The target is FlgA, the flagellar basal body P-ring formation protein, from Parvularcula. The binder is a nanobody, numbered sequentially along its chain. The chemical problem is a mixed surface. Target leucines L72, L80 and L110 offer greasy patches, but the acids E76, E77 and E112 sit among them, and exposed backbone at L72, T75 and P78 wants hydrogen-bond partners. A good binder has to bury the grease without leaving charge or polar groups unsatisfied.

In the starting design, CDR1 and CDR2 cover most of this mixed region, and CDR3 adds tyrosines near L110 and G57. Framework residues reach a separate edge around R92, G111 and R128.

Every structure here is a model, and every effect on binding is a computed prediction, not a measurement.

Target: MGASASKIVALGIGIGLSCFSGAGAEVVAVRALPKGTVLSADMVETSKHGEATPLLGQQLRRPIYKGKPINLSDTEEPDLVERQSQVLVQFRRGGLLLTISGRALRSGGLGEQIPVLLDSRRQPLSARVVGHGTVEVGR

Starting nanobody: EVQLVESGGGQVETGGSLRLSCQASGSLSGPSRNAWFRQRPGKEREFVATIKWRDGKTTYGSSVKGRFTISRDNAKSTVYLQMNSLKPEDTAVYYCYAQRYRDESWGQGTQVTVSS

Here is the predicted structure of the unmutated complex.
């Protein structure tokens, strides 16, 4: 099994937990990272192999200063809709699906309710994020 | 790259229950969003439920809230949809969904038919 055998051998422990070493793992920011940054490998430095993997692709909930550790609690799942971006707004009525262009007034991830503004309206509608750049107004 | 395979569909009477499973060929233990969507006959695909990897927080479409429960077993790389109190309008092809970063993956779908 070659190169993947670097972890500690769980000798004779029948109910050994995973090789997860959560509190011992340390992933630090190589530069100041603002809130909303989606983490990539070039933004972090690790003292242990593979320790950054759970963080990659996650979005920062708060800014992290250079050299400071990044924990899962500092992250959230990334958004599918960015604030101020164009979105397709879907309305379901009976058996019909109507799609209208609009603009998201808040960022949001799958399943989240966000306010959206249709091009011809002054009042936002609450819509649920259902895909990349796509929201659905409730039934 | 994650490949998703749904199972557990079938026929059930109104008021009955079914549990759908979605097996991933890749790991679900990392940061991902998992969801179920459905496509009812003659209609477009619609959102059913989603679960966050981080805290297990769930969100449901209004037509299924209180009746359906999404859950996830990271050790088995499996996402579940427990469907209770089924109605004829729940008849649809149900699709498993996973999003990692900005990449989306869909299953092939499994048919659920609820007879009156």
């Amino acid at each position: 099994m070659g190169a993947s055998a670097s972890k500690i051998v769980a000798l004779g422990i029948g109910i050994g937990l995973s090789c997860f070493s959560g509190a011992g793992a340390e992933v630090v920011a190589v530069r100041a990272l603002p809130k909303g940054t989606v983490l990539s490998a070039d933004m972090v430095e690790t003292s242990k192999h593979g320790e950054a993997t759970p963080l990659l692709g996650q979005q920062l909930r708060r800014p992290i200063y250079k050299g400071k550790p990044i924990n899962l609690s500092d992250t959230e799942e990334p958004d599918l809709v960015e604030r101020q971006s164009q979105v397709l707004v879907q309305f379901r009525r009976g058996g019909l699906l109507l799609t209208i262009s609009g603009r998201a007034l808040r960022s949001g991830g799958l399943g989240e309710q966000i306010p959206v503004l249709l091009d011809s309206r002054r009042q936002p509608l609450s819509a649920r994020v259902v895909g990349h750049g796509t929201v659905e107004v409730g039934r | 790259e994650v490949q998703l395979v749904e199972s557990g569909g079938g026929q059930v009477e109104t008021g009955g229950s079914l549990r759908l499973s979605c097996q991933a060929s890749g790991s679900l233990s990392g940061p991902s969003r998992n969801a179920w969507f459905r496509q009812r006959p003659g209609k477009e695909r619609e959102f059913v439920a989603t679960i966050k990897w981080r805290d297990g927080k769930t969100t449901y479409g209004s037509s299924v809230k209180g009746r359906f429960t999404i859950s996830r077993d990271n050790a088995k790389s499996t996402v579940y949809l427990q469907m209770n109190s089924l109605k004829p309008e729940d008849t649809a092809v149900y699709y498993c969904y996973a999003q990692r970063y900005r990449d989306e993956s869909w299953g092939q779908g499994t048919q659920v038919t609820v007879s009156s």

The starting nanobody is the first template. A mutant replaces it only if its predicted binding is better.

## Mutant 1: P31R

P31 is in CDR1 and rests against the target's Q58. The mutation replaces a compact, rigid residue with a long, positively charged one.

Scoring P31R suggests essentially unchanged binding to the target, so the template stays. R31 leaves Q58 and lies against L72 instead, while framework K43 loses its contact with G95. One modest contact replaces another, which probably explains the balance.

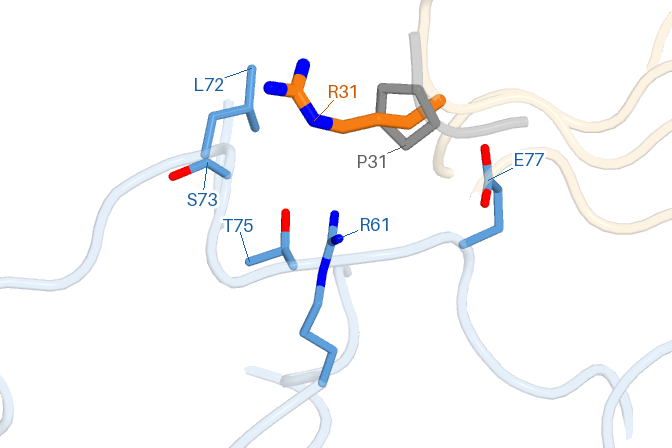
P31R, with the old side chain in gray, the new one in orange and target residues including L72 and E77 in blue. Here and below, any dashes link polar atoms that lie close in one sampled model; the text counts only contacts that most of the models share.

## Mutant 2: P31D and K52R

P31 again starts against Q58. K52, in CDR2, packs on E77 and forms a salt bridge with E112. One mutation introduces an acid, and the other exchanges one basic residue for another.

The way I see it, P31D with K52R is a predicted loss for binding, and the template stays. The model gives no trustworthy placement for either new side chain, so the contacts don't explain the result. An extra negative charge near the target's acids may be unfavorable, but the pair can't be separated.

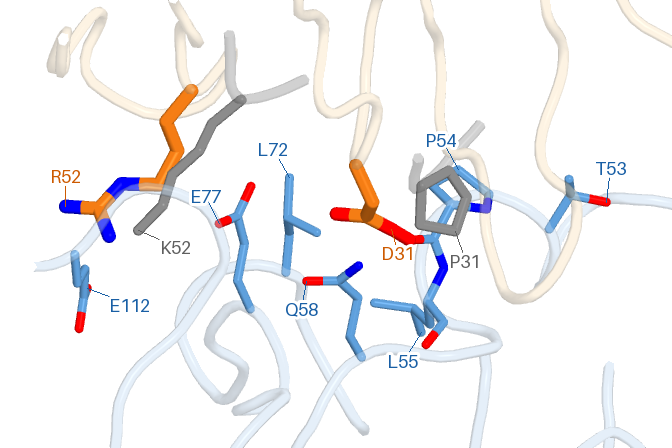
P31D and K52R, drawn with target residues including Q58, L72, E77 and E112.

## Mutant 3: R33Y and W53S

R33, in CDR1, packs on E77, G109 and L110, and its side chain hydrogen-bonds to the backbone of P78. W53, in CDR2, covers L72, and its backbone hydrogen-bonds to E77. The mutations put an aromatic residue at 33 and a small polar one at 53.

R33Y with W53S: predicted binding improves over the template, and this mutant becomes the new one. Y33 keeps all of R33's contacts and adds L80. S53 gives up L72 but hydrogen-bonds to E77 through both backbone and side chain. P31 now also touches E77, and R54 gains a backbone hydrogen bond there while losing its packing on T75. An aromatic ring plausibly suits the leucines around position 33, though the gain belongs to the pair.

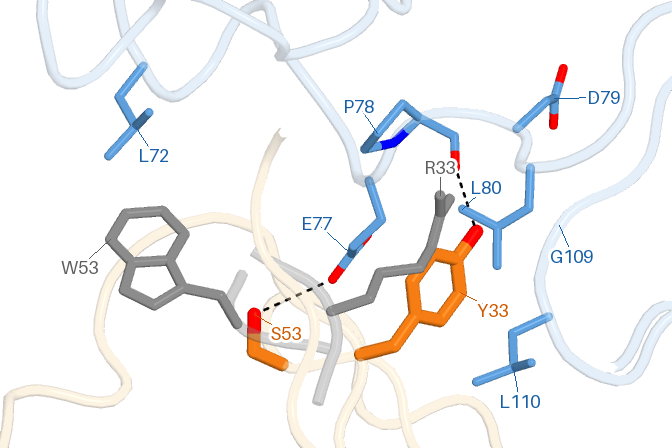
R33Y and W53S, drawn with target residues including L72, E77, P78, L80 and L110.

## Mutant 4: R54L

R54 is in CDR2. Its side chain packs on L72 and hydrogen-bonds to that residue's backbone, and its own backbone hydrogen-bonds to E77. It also sits near the target's R61, a like charge. The mutation keeps some greasy bulk but removes the charge.

When R54L is modeled, the complex with the target is strongly destabilized, and the template stays. The new pose is too uncertain to read contacts from. A likely reason is that leucine's side chain can't replace arginine's hydrogen bonding.

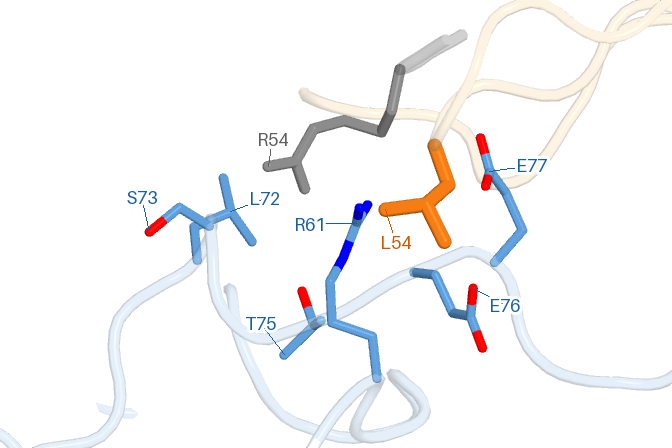
R54L, laid onto the earlier design's pose, with target residues including R61, L72, T75 and E77.

## Mutant 5: G30R and S53D

G30, in CDR1, only grazes L72. S53 hydrogen-bonds to E77 through its backbone and side chain. The mutations add a long basic residue at 30 and an acid at 53.

Scoring G30R with S53D suggests poorer binding to the target, so the template stays. R30 finds no lasting partner, and D53 keeps only a slight contact with E77. P31 loses Q58 and E77, and Y33 loses its hydrogen bond to P78. New contacts from S32 to E77 and from R54 to Q58 and E76 don't make up for this. Repulsion between D53 and E77 is a reasonable suspicion, but G30R may contribute.

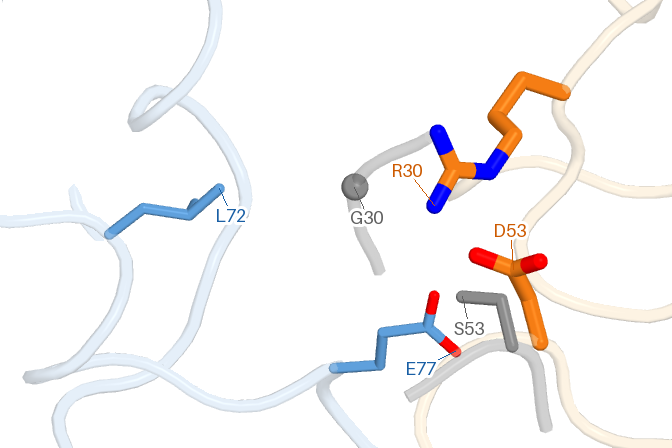
G30R and S53D, drawn with target residues L72 and E77.

## Mutant 6: G30K

G30 still makes only its slight contact with L72. This mutation tests a long basic side chain at the position by itself.

The way I see it, G30K is a predicted loss for binding, and the template stays. K30 has no steady contact with the target. P31 loses its packing on Q58 and E77, and S53 loses its backbone hydrogen bond to E77, while R54 gains a hydrogen bond to Q58. The bulkier side chain probably disturbs its neighbors without earning a contact of its own.

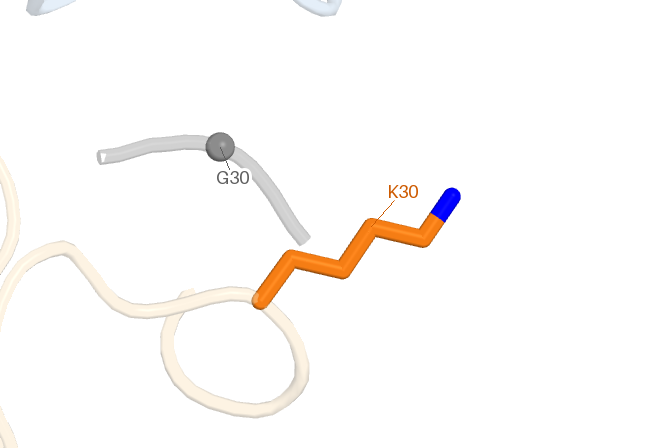
G30K, where no target residue lies close enough to be drawn.

## Mutant 7: Y101H

Y101, in CDR3, packs on the target's G57. The mutation replaces its large phenol ring with a smaller, more polar one.

Y101H: predicted binding deteriorates versus the template, which stays in place. H101 makes only light contact with G57 and P78. The smaller ring probably covers less of the surface.

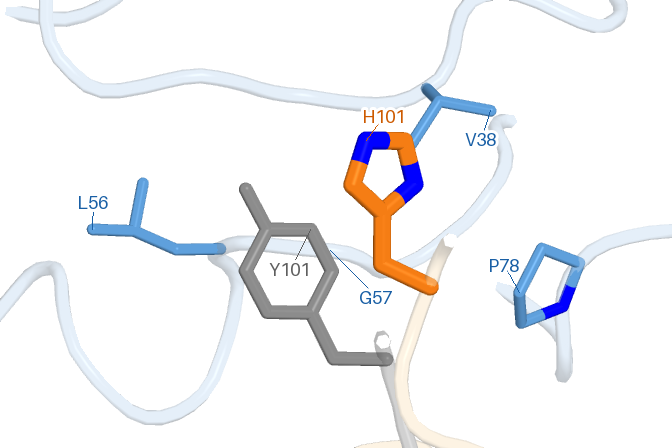
Y101H, drawn with target residues V38, L56, G57 and P78.

## Mutant 8: R54N and Y101R

R54 still holds L72 and E77, and Y101 still packs on G57. The mutations shorten the first side chain and remove its charge, then replace the second's aromatic ring with a charged chain.

When R54N and Y101R are modeled together, the complex with the target is strongly destabilized, and the template stays. Neither new residue has a reliable pose. Asparagine is probably too short to stand in for R54, but the loss can't be divided between the two.

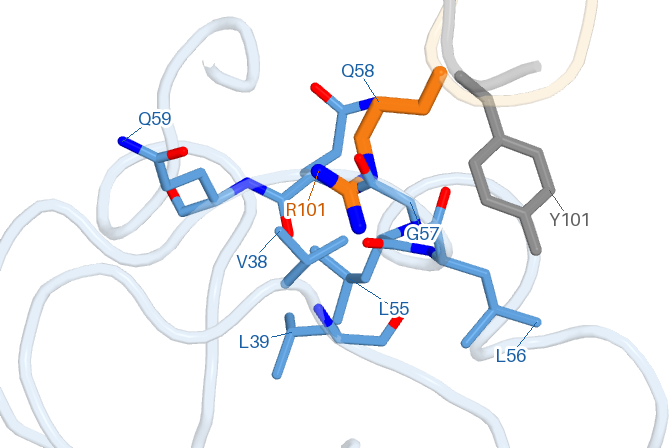
Y101R, laid onto the earlier design's pose, with target residues including V38, L56, G57 and Q58.

## Mutant 9: S32R and R54H

S32, in CDR1, lightly touches E77. R54 keeps its bonds to L72 and E77. The mutations place a long basic chain at 32 and a shorter ring at 54.

Scoring S32R with R54H suggests much poorer binding to the target, so the template stays. The pose is again unreliable, so the contacts can't say why. Histidine has less reach than arginine, which may matter at 54, but S32R is not tested alone.

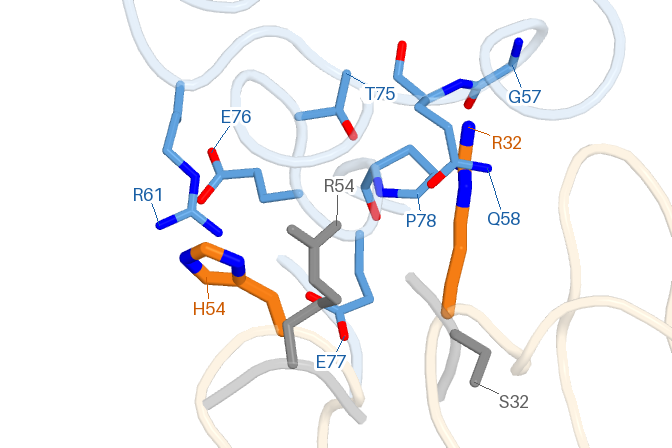
S32R and R54H, laid onto the earlier design's pose, with target residues including Q58, R61, E77 and P78.

## Mutant 10: Y33W

Y33 packs on E77, L80, G109 and L110, and its side chain hydrogen-bonds to the backbone of P78. The mutation keeps an aromatic residue but makes it larger and removes the hydroxyl.

The way I see it, Y33W is a large predicted loss for binding, and the template stays. W33 has no dependable pose. Its extra bulk may simply not fit where tyrosine does.

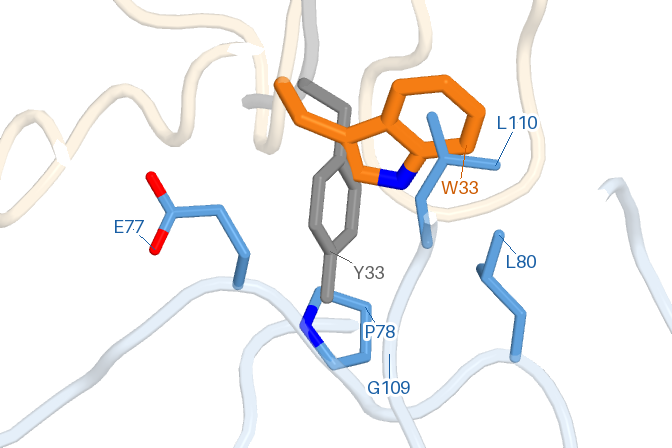
Y33W, laid onto the earlier design's pose, with target residues E77, P78, L80, G109 and L110.

## Mutant 11: S32N

S32 has only its light contact with E77. The mutation exchanges a small hydroxyl side chain for a slightly longer amide.

S32N: predicted binding improves over the template, and this mutant becomes the new one. N32 hydrogen-bonds to Q58 and packs on E77 and P78. The whole pose shifts: R54 gains a hydrogen bond to Q58, while P31 loses Q58 and E77, and S53 loses its side-chain bond to E77. D55 also moves near E77, an unfavorable pairing of like charges. The amide's added reach and polarity probably outweigh these costs.

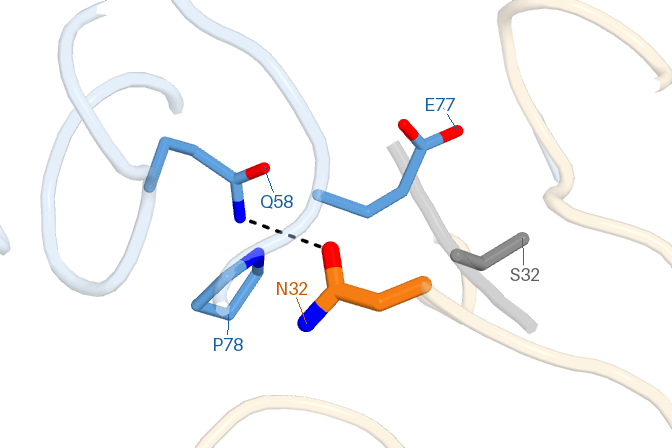
S32N, drawn with target residues Q58, E77 and P78.

## Mutant 12: Q99Y

Q99, in CDR3, packs on L80. The mutation puts an aromatic ring with a hydroxyl in place of a flexible amide.

When Q99Y is modeled, the complex with the target is stabilized, and this mutant becomes the template. Y99 keeps L80 and adds both packing and a hydrogen bond to H132. The pose shifts again: K52 forms a salt bridge with E77, Y101 reaches P78, and R102 packs on H132. Tyrosine's mix of aromatic surface and polarity plausibly suits a leucine beside a histidine.

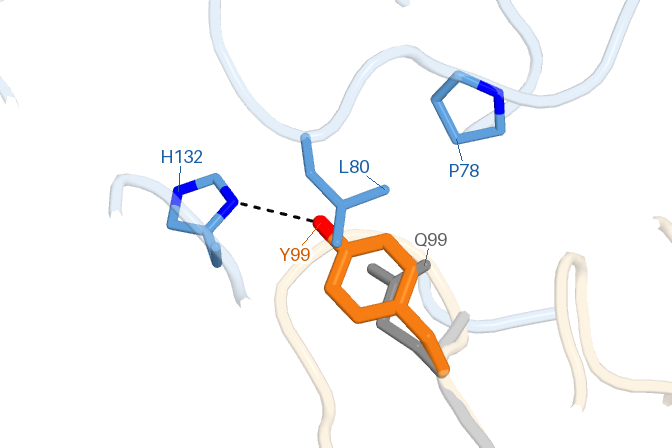
Q99Y, drawn with target residues P78, L80 and H132.

## Mutant 13: D103N

D103, in CDR3, has no steady contact with the target. The mutation removes its negative charge and barely changes its size.

Scoring D103N suggests essentially unchanged binding to the target, so the template stays. N103 has no steady contact either, which fits the flat result.

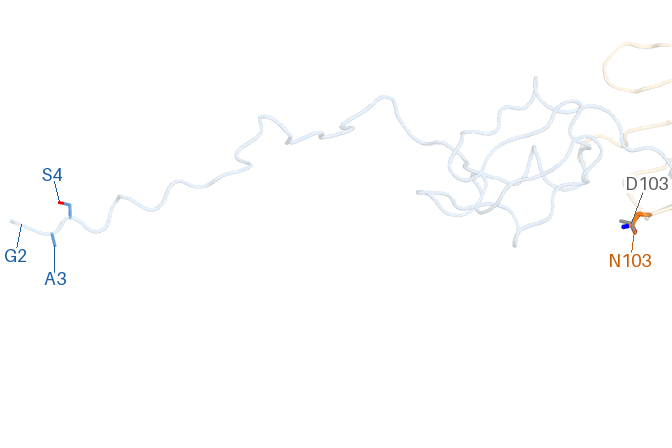
D103N, drawn with target residues G2, A3 and S4.

## Mutant 14: K52N and R102H

K52 packs on E77 and forms a salt bridge with it. R102 packs on H132. The mutations swap the lysine for a short neutral residue and the arginine for a ring.

The way I see it, K52N with R102H is a large predicted loss for binding, and the template stays. N52 only brushes E77. H102 still packs on H132 and adds a hydrogen bond, but Y99 loses its packing there and Y33 loses its bond to P78. Losing the positive charge opposite E77 is a likely contributor, though R102H is not isolated.

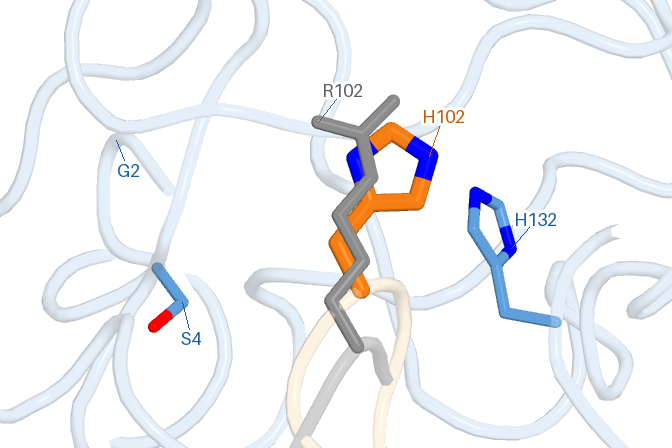
R102H, drawn with target residues G2, S4 and H132.

## Mutant 15: K52R and E104N

K52 again pairs with E77. E104, in CDR3, uses its side chain to hydrogen-bond to the backbone of H132. The mutations keep a positive charge at 52 but remove the negative one at 104.

K52R with E104N: predicted binding deteriorates sharply versus the template, which stays. R52 packs on E77 without a salt bridge, and N104 has no steady contact. The pose shifts, costing N32 its packing on P78, Y33 its bond to P78 and R54 its backbone bond to E77, though R54 gains E76. Loss of the E104 bond may matter, but the two mutations can't be separated.

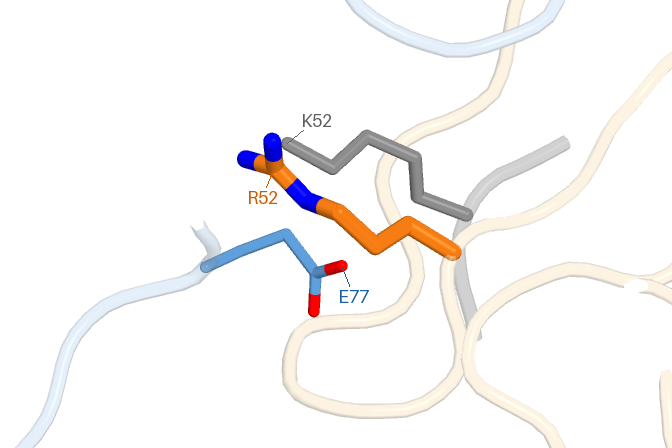
K52R, drawn with target residue E77.

## The final design

The last template, carrying R33Y, W53S, S32N and Q99Y, is the best design overall. Its predicted binding is far better than the start's, and its modeled interface is confident.

Final nanobody: EVQLVESGGGQVETGGSLRLSCQASGSLSGPNYNAWFRQRPGKEREFVATIKSRDGKTTYGSSVKGRFTISRDNAKSTVYLQMNSLKPEDTAVYYCYAYRYRDESWGQGTQVTVSS

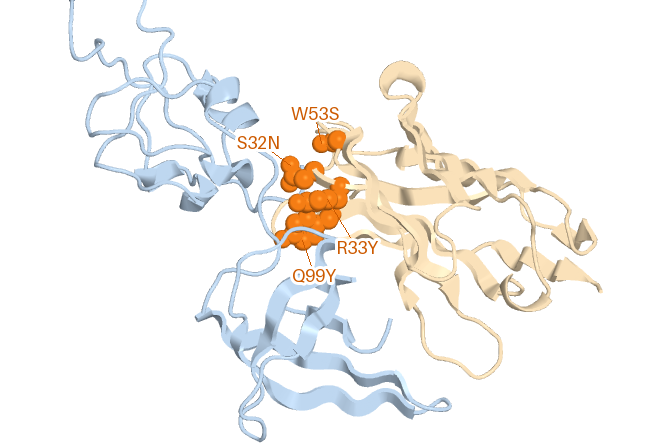
The whole final complex, with the target in pale blue, the binder in pale orange and the side chains that differ from the start as orange spheres.

## What this target wants from a binder

The predictions favor tyrosine at 33, where it meets L80, L110 and the backbone of P78; tryptophan is much worse. They favor arginine at 54, bonded around L72, T75 and E77. Leucine fails there alone, and asparagine and histidine fail in pairs.

Next to E77, lysine at 52 looks valuable, though every change to it came with another mutation. Asparagine suits 32. Serine at 53 arrived with R33Y, so its own share is unknown, and aspartate there is doubtful.

In CDR3, tyrosine at 99 suits L80 and H132, and tyrosine at 101 beats histidine against G57. Glutamate at 104 is worth keeping, with less certainty.

Avoid long basic chains at 30, and be wary of adding acids near E77. Positions 31 and 103 look more forgiving, since P31R and D103N change little. The framework contacts around R92, G111 and R128 were never varied, so their importance remains open.